# Reading the interface between a nanobody and an AraC-type regulator

The surface this nanobody covers is mostly helical, with a little loop alongside, and mixes hydrophobic, aromatic and charged side chains. It belongs to a putative transcriptional regulator from Enterobacteriaceae with an amidase domain and an AraC-type DNA-binding domain, though the sequence here may be just one domain. All structures and binding outcomes below are computed, and none comes from an assay.

Target: MKMIVEPSGGSIAAPTTRLHIGLLLWPRFSLLALSGLMEALRNAAKCEKTRAFDITLISEHPDIPLCSNVGVSIRPDAAHAPPENFNYVAVIGGGLKYLAQGYPGDREYLAHAHHMNVPLIGIGTGSFVLAQEGLLNERRASIHPFHLEIFQHAFPQVYAEQGYDFINEGDVLTCPGGISTNYSGH

Starting nanobody: QVQLQESGGGLVQAGDSLRLSCAASGRTLSIFSMGWFRQAPGKEREFVAASFARNYYADSVKGRFTISRNNAKNTVYLQMNSLKPEDTAVYYCVARAPDVTDWTATPDEDSYWGQGTQVTVSS

Predicted complex (target, then binder):
């Protein structure tokens, strides 16, 4: 499924920039977090009116559907493209128990993207994936309060914090989830 | 995807000590609670000990058993001292998601189990 977010409204001007986001979805990913990302990008496009977003769902195994935490399945758009083709690479996780089921190639892709200076975005438990790959060491990370103690215990080299909708460290960005700011749950 | 391998079981006398080990595969294990359950013949599996941010013990083993882990080796240990015949059981290593709030409950389908190691304590 190709996801394209366009600015809306009665604007006559075409978008002047397009930002490309490579998206990795972990097994049993949060469908709510995915929806929150899409809405955040839609709102950003509306506010700037000159910006559009292209989201490409990438996977080590593009022929295998990715199943969400609520049973909705999404077919990946493509295999791993060179990371420099994207302005950002984002990862959305599911429940912590499913993090071990992620593809090794997807983990390697995140590390490769970081090496190529493509900014990474950890959404929800996607921040755990980034931390497991050593990509958040010595950085601040915005972690959902429900996971904070677990995260701090597992990753003592990360400056984990709660209460922020978003923390941008330049090369990595973390968000506890778009809906987590609305106290949507565990 | 996570595989657990127990070792260290055997036949011992009452009052003896044994150390069980559980080696885990996979780089993601640091976020899991690691623990031990046991099953005596004809009985249901019961909680023994668990380790993550804190260590938890069943009342029947508190003070005699010590759980520890070596994250660098992806290994959890159960030091069993002052063994009693009622400690005779198959001991299972378990890895559970850390968001489990009741460590004494029987692990569900989302948990990873080892094959078990036999501990027999003769009187």
């Amino acid at each position: 499924m190709k996801m394209i977010v366009e600015p809306s409204g009665g604007s006559i001007a075409a978008p002047t920039t397009r930002l490309h986001i490579g998206l990795l979805l972990w097994p049993r990913f949060s469908l709510l977090a995915l929806s929150g990302l899409m809405e955040a990008l839609r709102n950003a496009a509306k506010c700037e009116k000159t910006r559009a977003f292209d989201i490409t769902l990438i996977s080590e195994h593009p022929d295998i559907p990715l199943c969400s935490n609520v049973g909705v399945s999404i077919r990946p758009d493509a295999a791993h493209a060179p990371p420099e083709n994207f302005n950002y690479v984002a990862v959305i996780g599911g429940g912590l128990k499913y993090l071990a089921q992620g593809y090794p190639g997807d983990r390697e892709y995140l590390a490769h993207a970081h090496h190529m200076n493509v900014p990474l975005i950890g959404i929800g438990t996607g921040s755990f994936v980034l931390a497991q790959e050593g990509l958040l060491n010595e950085r601040r990370a915005s972690i959902h309060p429900f996971h904070l103690e677990i995260f701090q215990h597992a990753f003592p080299q990360v400056y984990a914090e709660q209460g922020y909708d978003f923390i941008n460290e330049g090369d990595v960005l973390t968000c506890p989830g778009g809906i987590s700011t609305n106290y949507s749950g565990h | 995807q996570v595989q657990l391998q127990e070792s260290g079981g055997g036949l011992v006398q009452a009052g003896d000590s044994l150390r069980l080990s559980c080696a885990a595969s996979g780089r993601t294990l640091s976020i899991f609670s690691m623990g031990w359950f046991r099953q005596a013949p004809g009985k249901e599996r019961e909680f023994v000990a668990a380790s993550f941010a804190r260590n938890y013990y069943a009342d029947s083993v508190k003070g005699r058993f010590t759980i520890s882990r070596n994250n660098a080796k992806n290994t959890v240990y159960l030091q069993m001292n002052s063994l009693k015949p009622e400690d005779t059981a198959v001991y299972y290593c378990v890895a559970r998601a850390p968001d489990v709030t009741d460590w004494t409950a029987t692990p569900d389908e989302d948990s990873y189990w080892g094959q078990g190691t036999q501990v027999t304590v003769s009187s």

Numbering runs sequentially along each chain, without an antibody scheme. Mutations are always in the binder, and each variant is compared with the parent sequence, meaning the best design up to that point. The starting nanobody has no reliably modelled pose.

## The three CDR loops

Probably, F32I in CDR1 with D110Y in CDR3 leaves the binder holding the target less tightly. One removes an aromatic ring and the other trades an acid for one, but neither parent nor variant docks convincingly, so contacts offer no explanation.

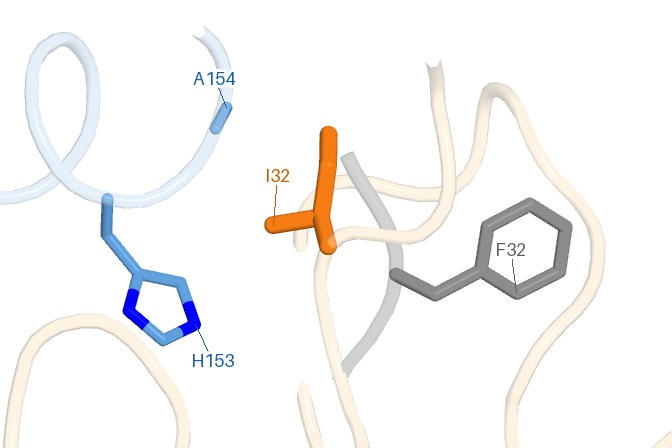
F32I near target H153 and A154, with the old binder laid onto the new pose (old side chain gray, new one orange, target residues blue). These views use one predicted model apiece and draw its polar contacts as dashes; the text goes by what most predictions agree on, which may be fewer bonds.

The combination of T28E in CDR1, F52T in CDR2 and D110Y is expected to lower affinity. Again there is no trustworthy pose to interpret, and the starting sequence remains the parent.

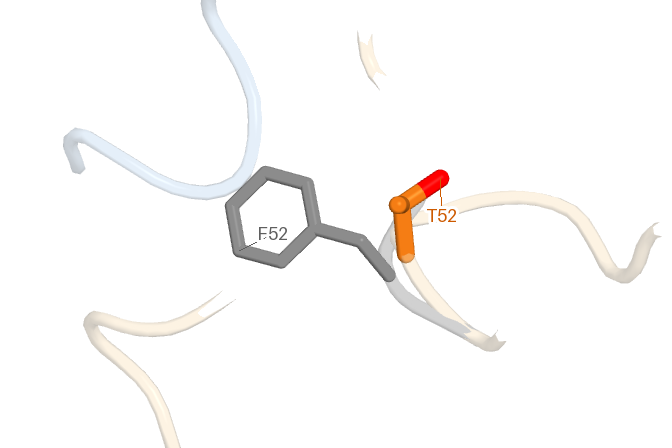
F52T, with the old binder laid onto the new pose and no target residue close enough to draw.

If I had to sum up the prediction for P98A in CDR3 in a word, it'd be better. A credible pose appears, with the alanine resting against target I150. Proline restricts the backbone and lacks an amide hydrogen, so removing it may let the loop settle against the target. P98A is carried forward.

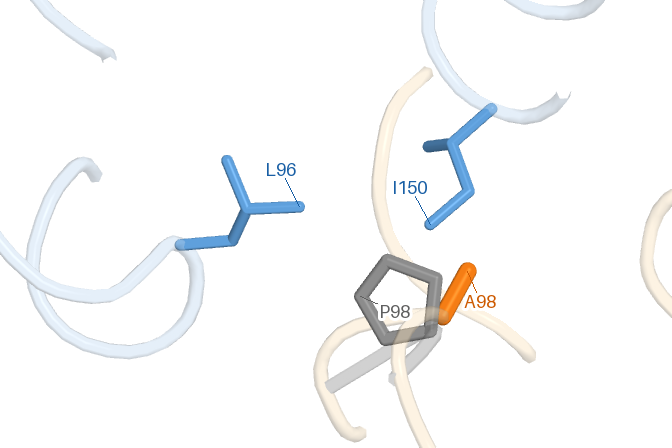
P98A with target L96 and I150.

## CDR1 and CDR2 along the 149–154 stretch

Together, F32L, F52Y and A53I probably tighten binding. In CDR2, Y52 keeps the phenylalanine's packing against target I150 and H153, while I53 reaches target E149 as well as H153. In CDR1, L32 gives up the contact with target A100, and binder S30 now meets target A154. Fuller coverage of the helix is a plausible reason, though the credit can't be divided yet. All three join the parent sequence.

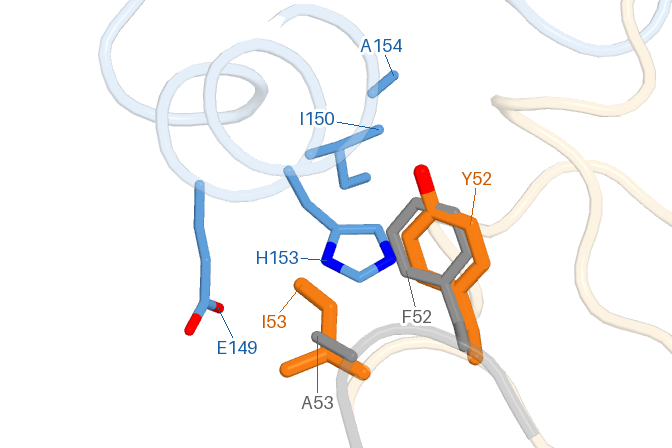
F52Y and A53I with target E149, I150, H153 and A154.

Reverting one of them, I53A, is expected to lower affinity. Alanine still touches target H153 but no longer reaches E149, and a new hydrogen bond from binder Y52 to the target's I150 backbone evidently doesn't compensate. This isolates position 53, where the longer hydrophobic side chain seems useful. Isoleucine stays.

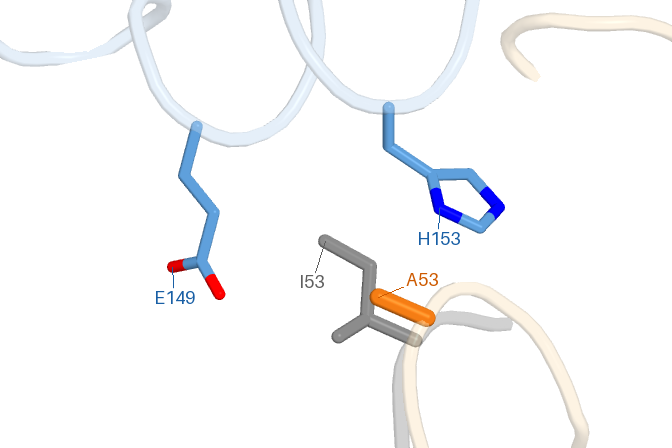
I53A with target E149 and H153.

In a word, the forecast for S30N with Y56E is better. Serine only leans on target A154, whereas the longer asparagine also hydrogen bonds to its backbone. Position 56 in CDR2 has no lasting contact either way. Elsewhere, binder D110 gains a salt bridge to target K97, and binder I31 leaves target F155. The new polar contacts could explain the gain, but neither mutation is tested alone here. Both are kept.

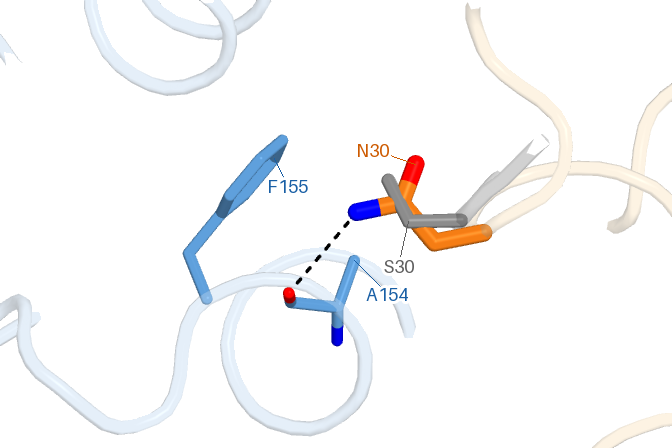
S30N with target A154 and F155.

## Charged positions in CDR1 and CDR3

R27K, N55T and D110Y together probably leave the binder gripping much less tightly. Binder R27 forms a salt bridge with target E133, despite lying against the like-charged R107, and lysine keeps neither contact. Y110 loses the aspartate's salt bridge to target K97 and hydrogen bond to Y98, while position 55 stays off the interface. The pose shifts, and binder D99 loses target F146 and H147. Either lost salt bridge could contribute, and the parent is unchanged.

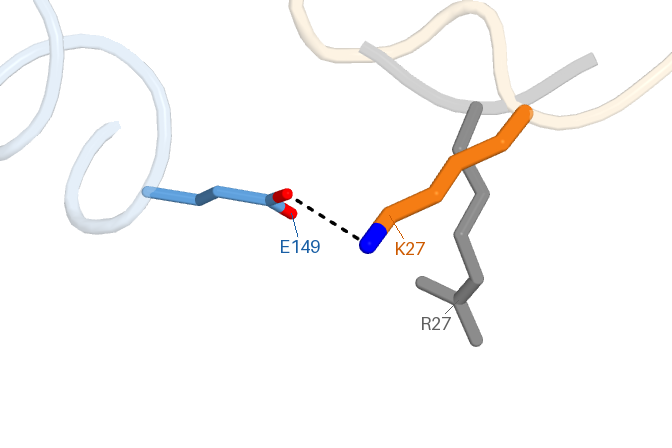
R27K near target E149, with the old binder laid onto the new pose.

D110Y alone is expected to lower affinity sharply. The variant no longer has a dependable pose. Tyrosine cannot reproduce the carboxylate's pairing with target K97, so I infer that this parent relies on the aspartate's polar contacts with K97 and Y98. It keeps D110.

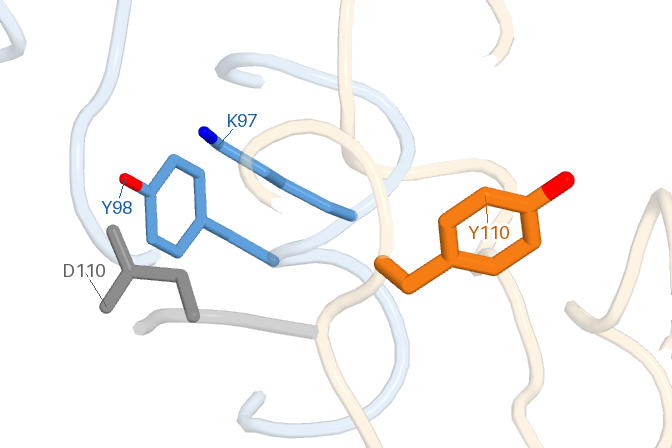
D110Y beside target K97 and Y98, with the variant laid onto the parent's pose.

## Packing around target I150

My summary of the prediction for I53V with A98L is much worse. Valine holds target E149 but loses H153, while leucine reaches target F128 in addition to I150. CDR1 rearranges: binder R27 leaves target R107 and makes a backbone hydrogen bond to Q132, binder I31 meets target A100 and Q132, and binder T28 loses target L99. The leucine may be too bulky, or the valine too short. Neither is kept.

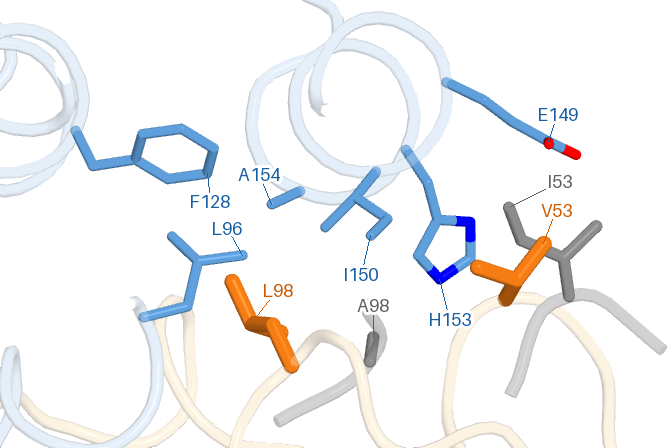
I53V and A98L with target L96, F128, E149, I150, H153 and A154.

Y52G probably weakens binding a great deal. The tyrosine ring lies across target I150 and H153, whereas glycine only grazes H153. Binder I53 picks up I150 and binder I31 picks up target F155, but binder T28 loses target L99. The ring apparently provides packing that its neighbours can't replace, and glycine may loosen the loop too. Y52 stays.

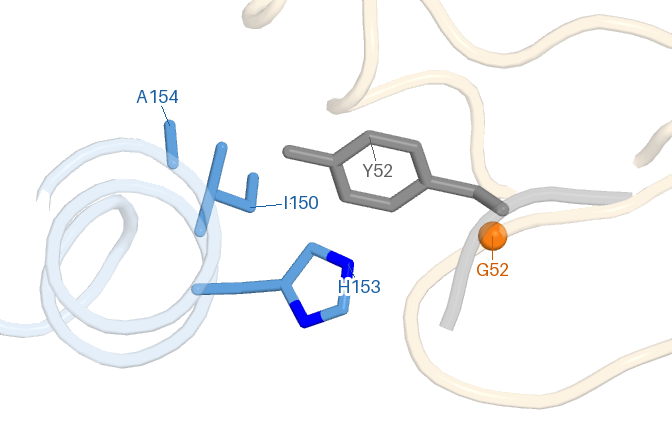
Y52G with target I150, H153 and A154.

## CDR1 and CDR3 around the 96–100 stretch

T28I with D99L is expected to reduce affinity greatly. Binder D99 sits against target L96, F146 and H147 and hydrogen bonds to the histidine. Leucine cannot make that bond and touches F146 and I150 instead. Binder I28 retains target A100 but loses target L99, and binder A97 comes off target K97, though binder I31 gains F155. The lost hydrogen bond is my suspect, but the mutations aren't separated. The parent stands.

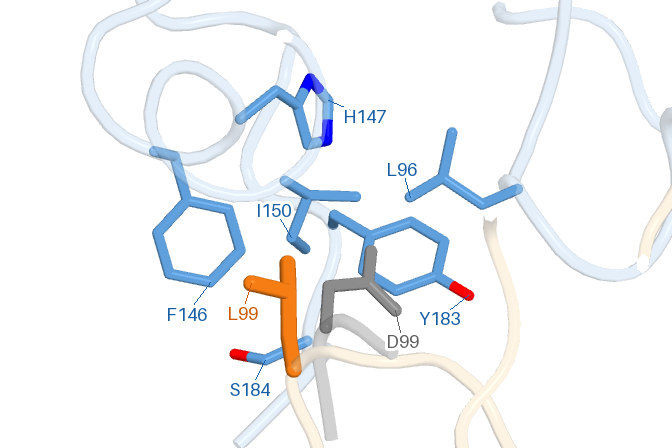
D99L with target L96, F146, H147, I150 and Y183.

For R27Y, T28R and D108R, the predicted verdict is much worse. Y27 lies against target L99, A100 and R107 but forfeits the E133 salt bridge. R28 leaves target L99 and A100 to hydrogen bond with the Q132 backbone. In CDR3, reversing the charge at 108 removes the salt bridge to target K97. Binder D99 also loses target H147, and binder I31 trades target L96 for F155. The new contacts seem a poor exchange for the charge pairs, and nothing is carried forward.

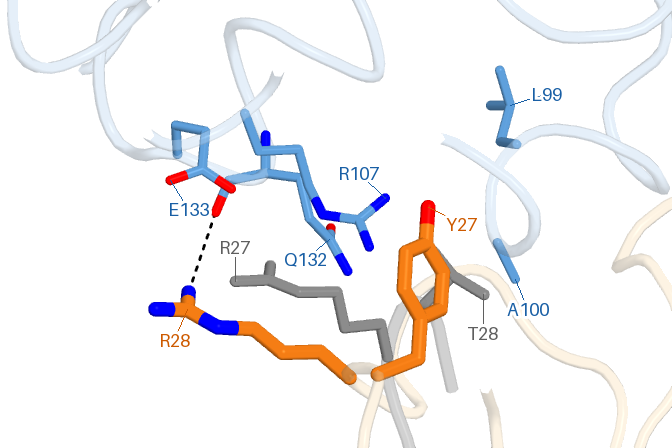
R27Y and T28R with target L99, A100, R107, Q132 and E133.

A105S, T106D and D110Y, all in CDR3, probably make the binder hold on more tightly. Y110 packs against target K97 and Y98 without the aspartate's salt bridge or hydrogen bond, and positions 105 and 106 make no stable contact before or after. The contacts don't explain why this succeeds when D110Y alone fails on the same parent. Perhaps the accompanying mutations reshape the loop, or D106 restores its negative charge. All three enter the parent sequence.

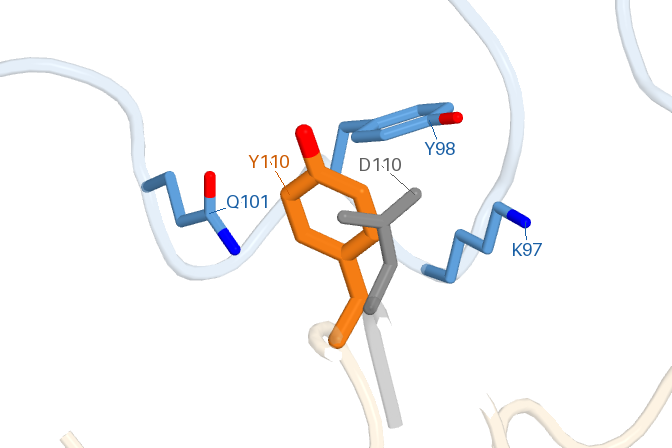
D110Y with target K97, Y98 and Q101.

## Polar contacts and their neighbours

R27A with D99Y is expected to lower affinity severely. No reliable pose remains. Alanine cannot pair with target E133, and tyrosine puts a large ring where the aspartate bonds to target H147. Either could be responsible, so the parent keeps both original residues.

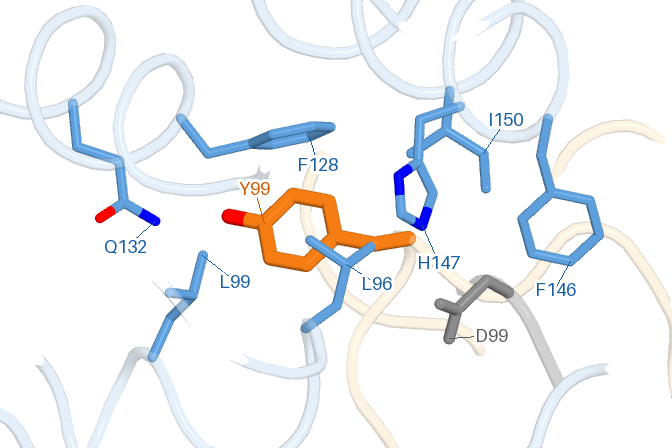
D99Y among target L96, F128, F146, H147 and I150, with the variant laid onto the parent's pose.

In a word, N30S with I53V is predicted to be worse. Serine still touches target A154 but loses the backbone hydrogen bond. Valine keeps both target E149 and H153 this time, so the missing bond is the more visible explanation, although the smaller side chain may also cost something. Neither mutation is adopted.

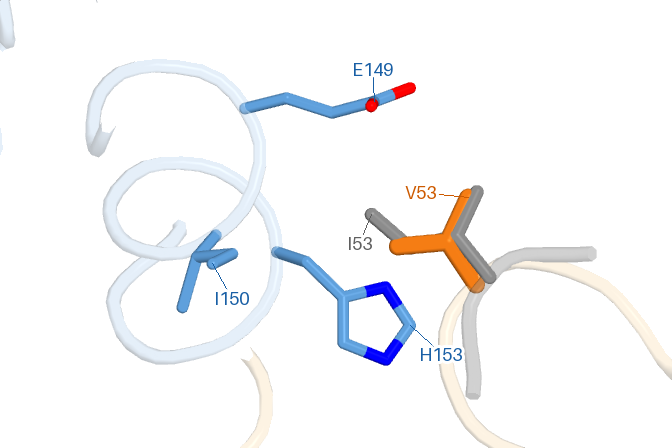
I53V with target E149, I150 and H153.

## What this target wants from a binder

The best design carries S30N, F32L, F52Y, A53I, Y56E, P98A, A105S, T106D and D110Y. It has a confidently modelled interface and is predicted to bind far better than the start.

Final nanobody: QVQLQESGGGLVQAGDSLRLSCAASGRTLNILSMGWFRQAPGKEREFVAASYIRNEYADSVKGRFTISRNNAKNTVYLQMNSLKPEDTAVYYCVARAADVTDWTSDPDEYSYWGQGTQVTVSS

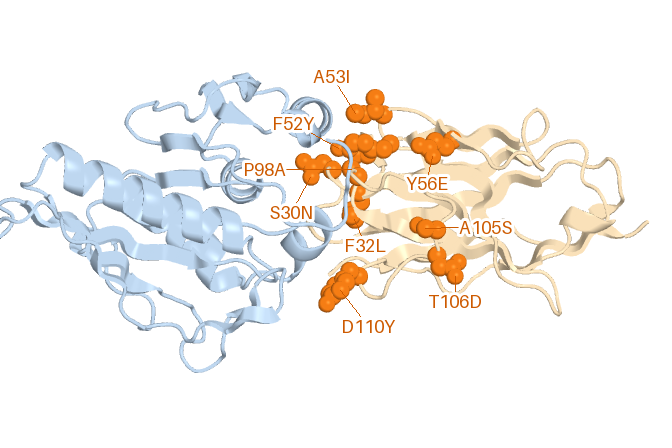
The final complex, with the target pale blue, the binder pale orange and side chains that differ from the start as orange spheres.

The predictions favor covering target E149, I150 and H153 with an aromatic ring at binder position 52, isoleucine at 53 and a small alanine at 98. Single mutations support these choices. Binder T28, I31 and A97 add packing against target A100, L99/F128 and L96/K97, respectively.

Around that core, they favor matched polar partners: binder R27 with target E133, R54 with E149, D108 with K97, D99 with H147, and N30 with the A154 backbone. This evidence is softer, since R54 is never mutated and the others change only in combinations. At binder position 110, aspartate suits target K97 and Y98, and tyrosine is favored only in company with S105 and D106.

The predictions argue against proline at binder position 98, stripping the side chains at 52 or 53, and introducing D110Y alone. More tentatively, avoid extra bulk at 98, replacing R27 or D99, and a positive charge at 108 facing the target's lysine.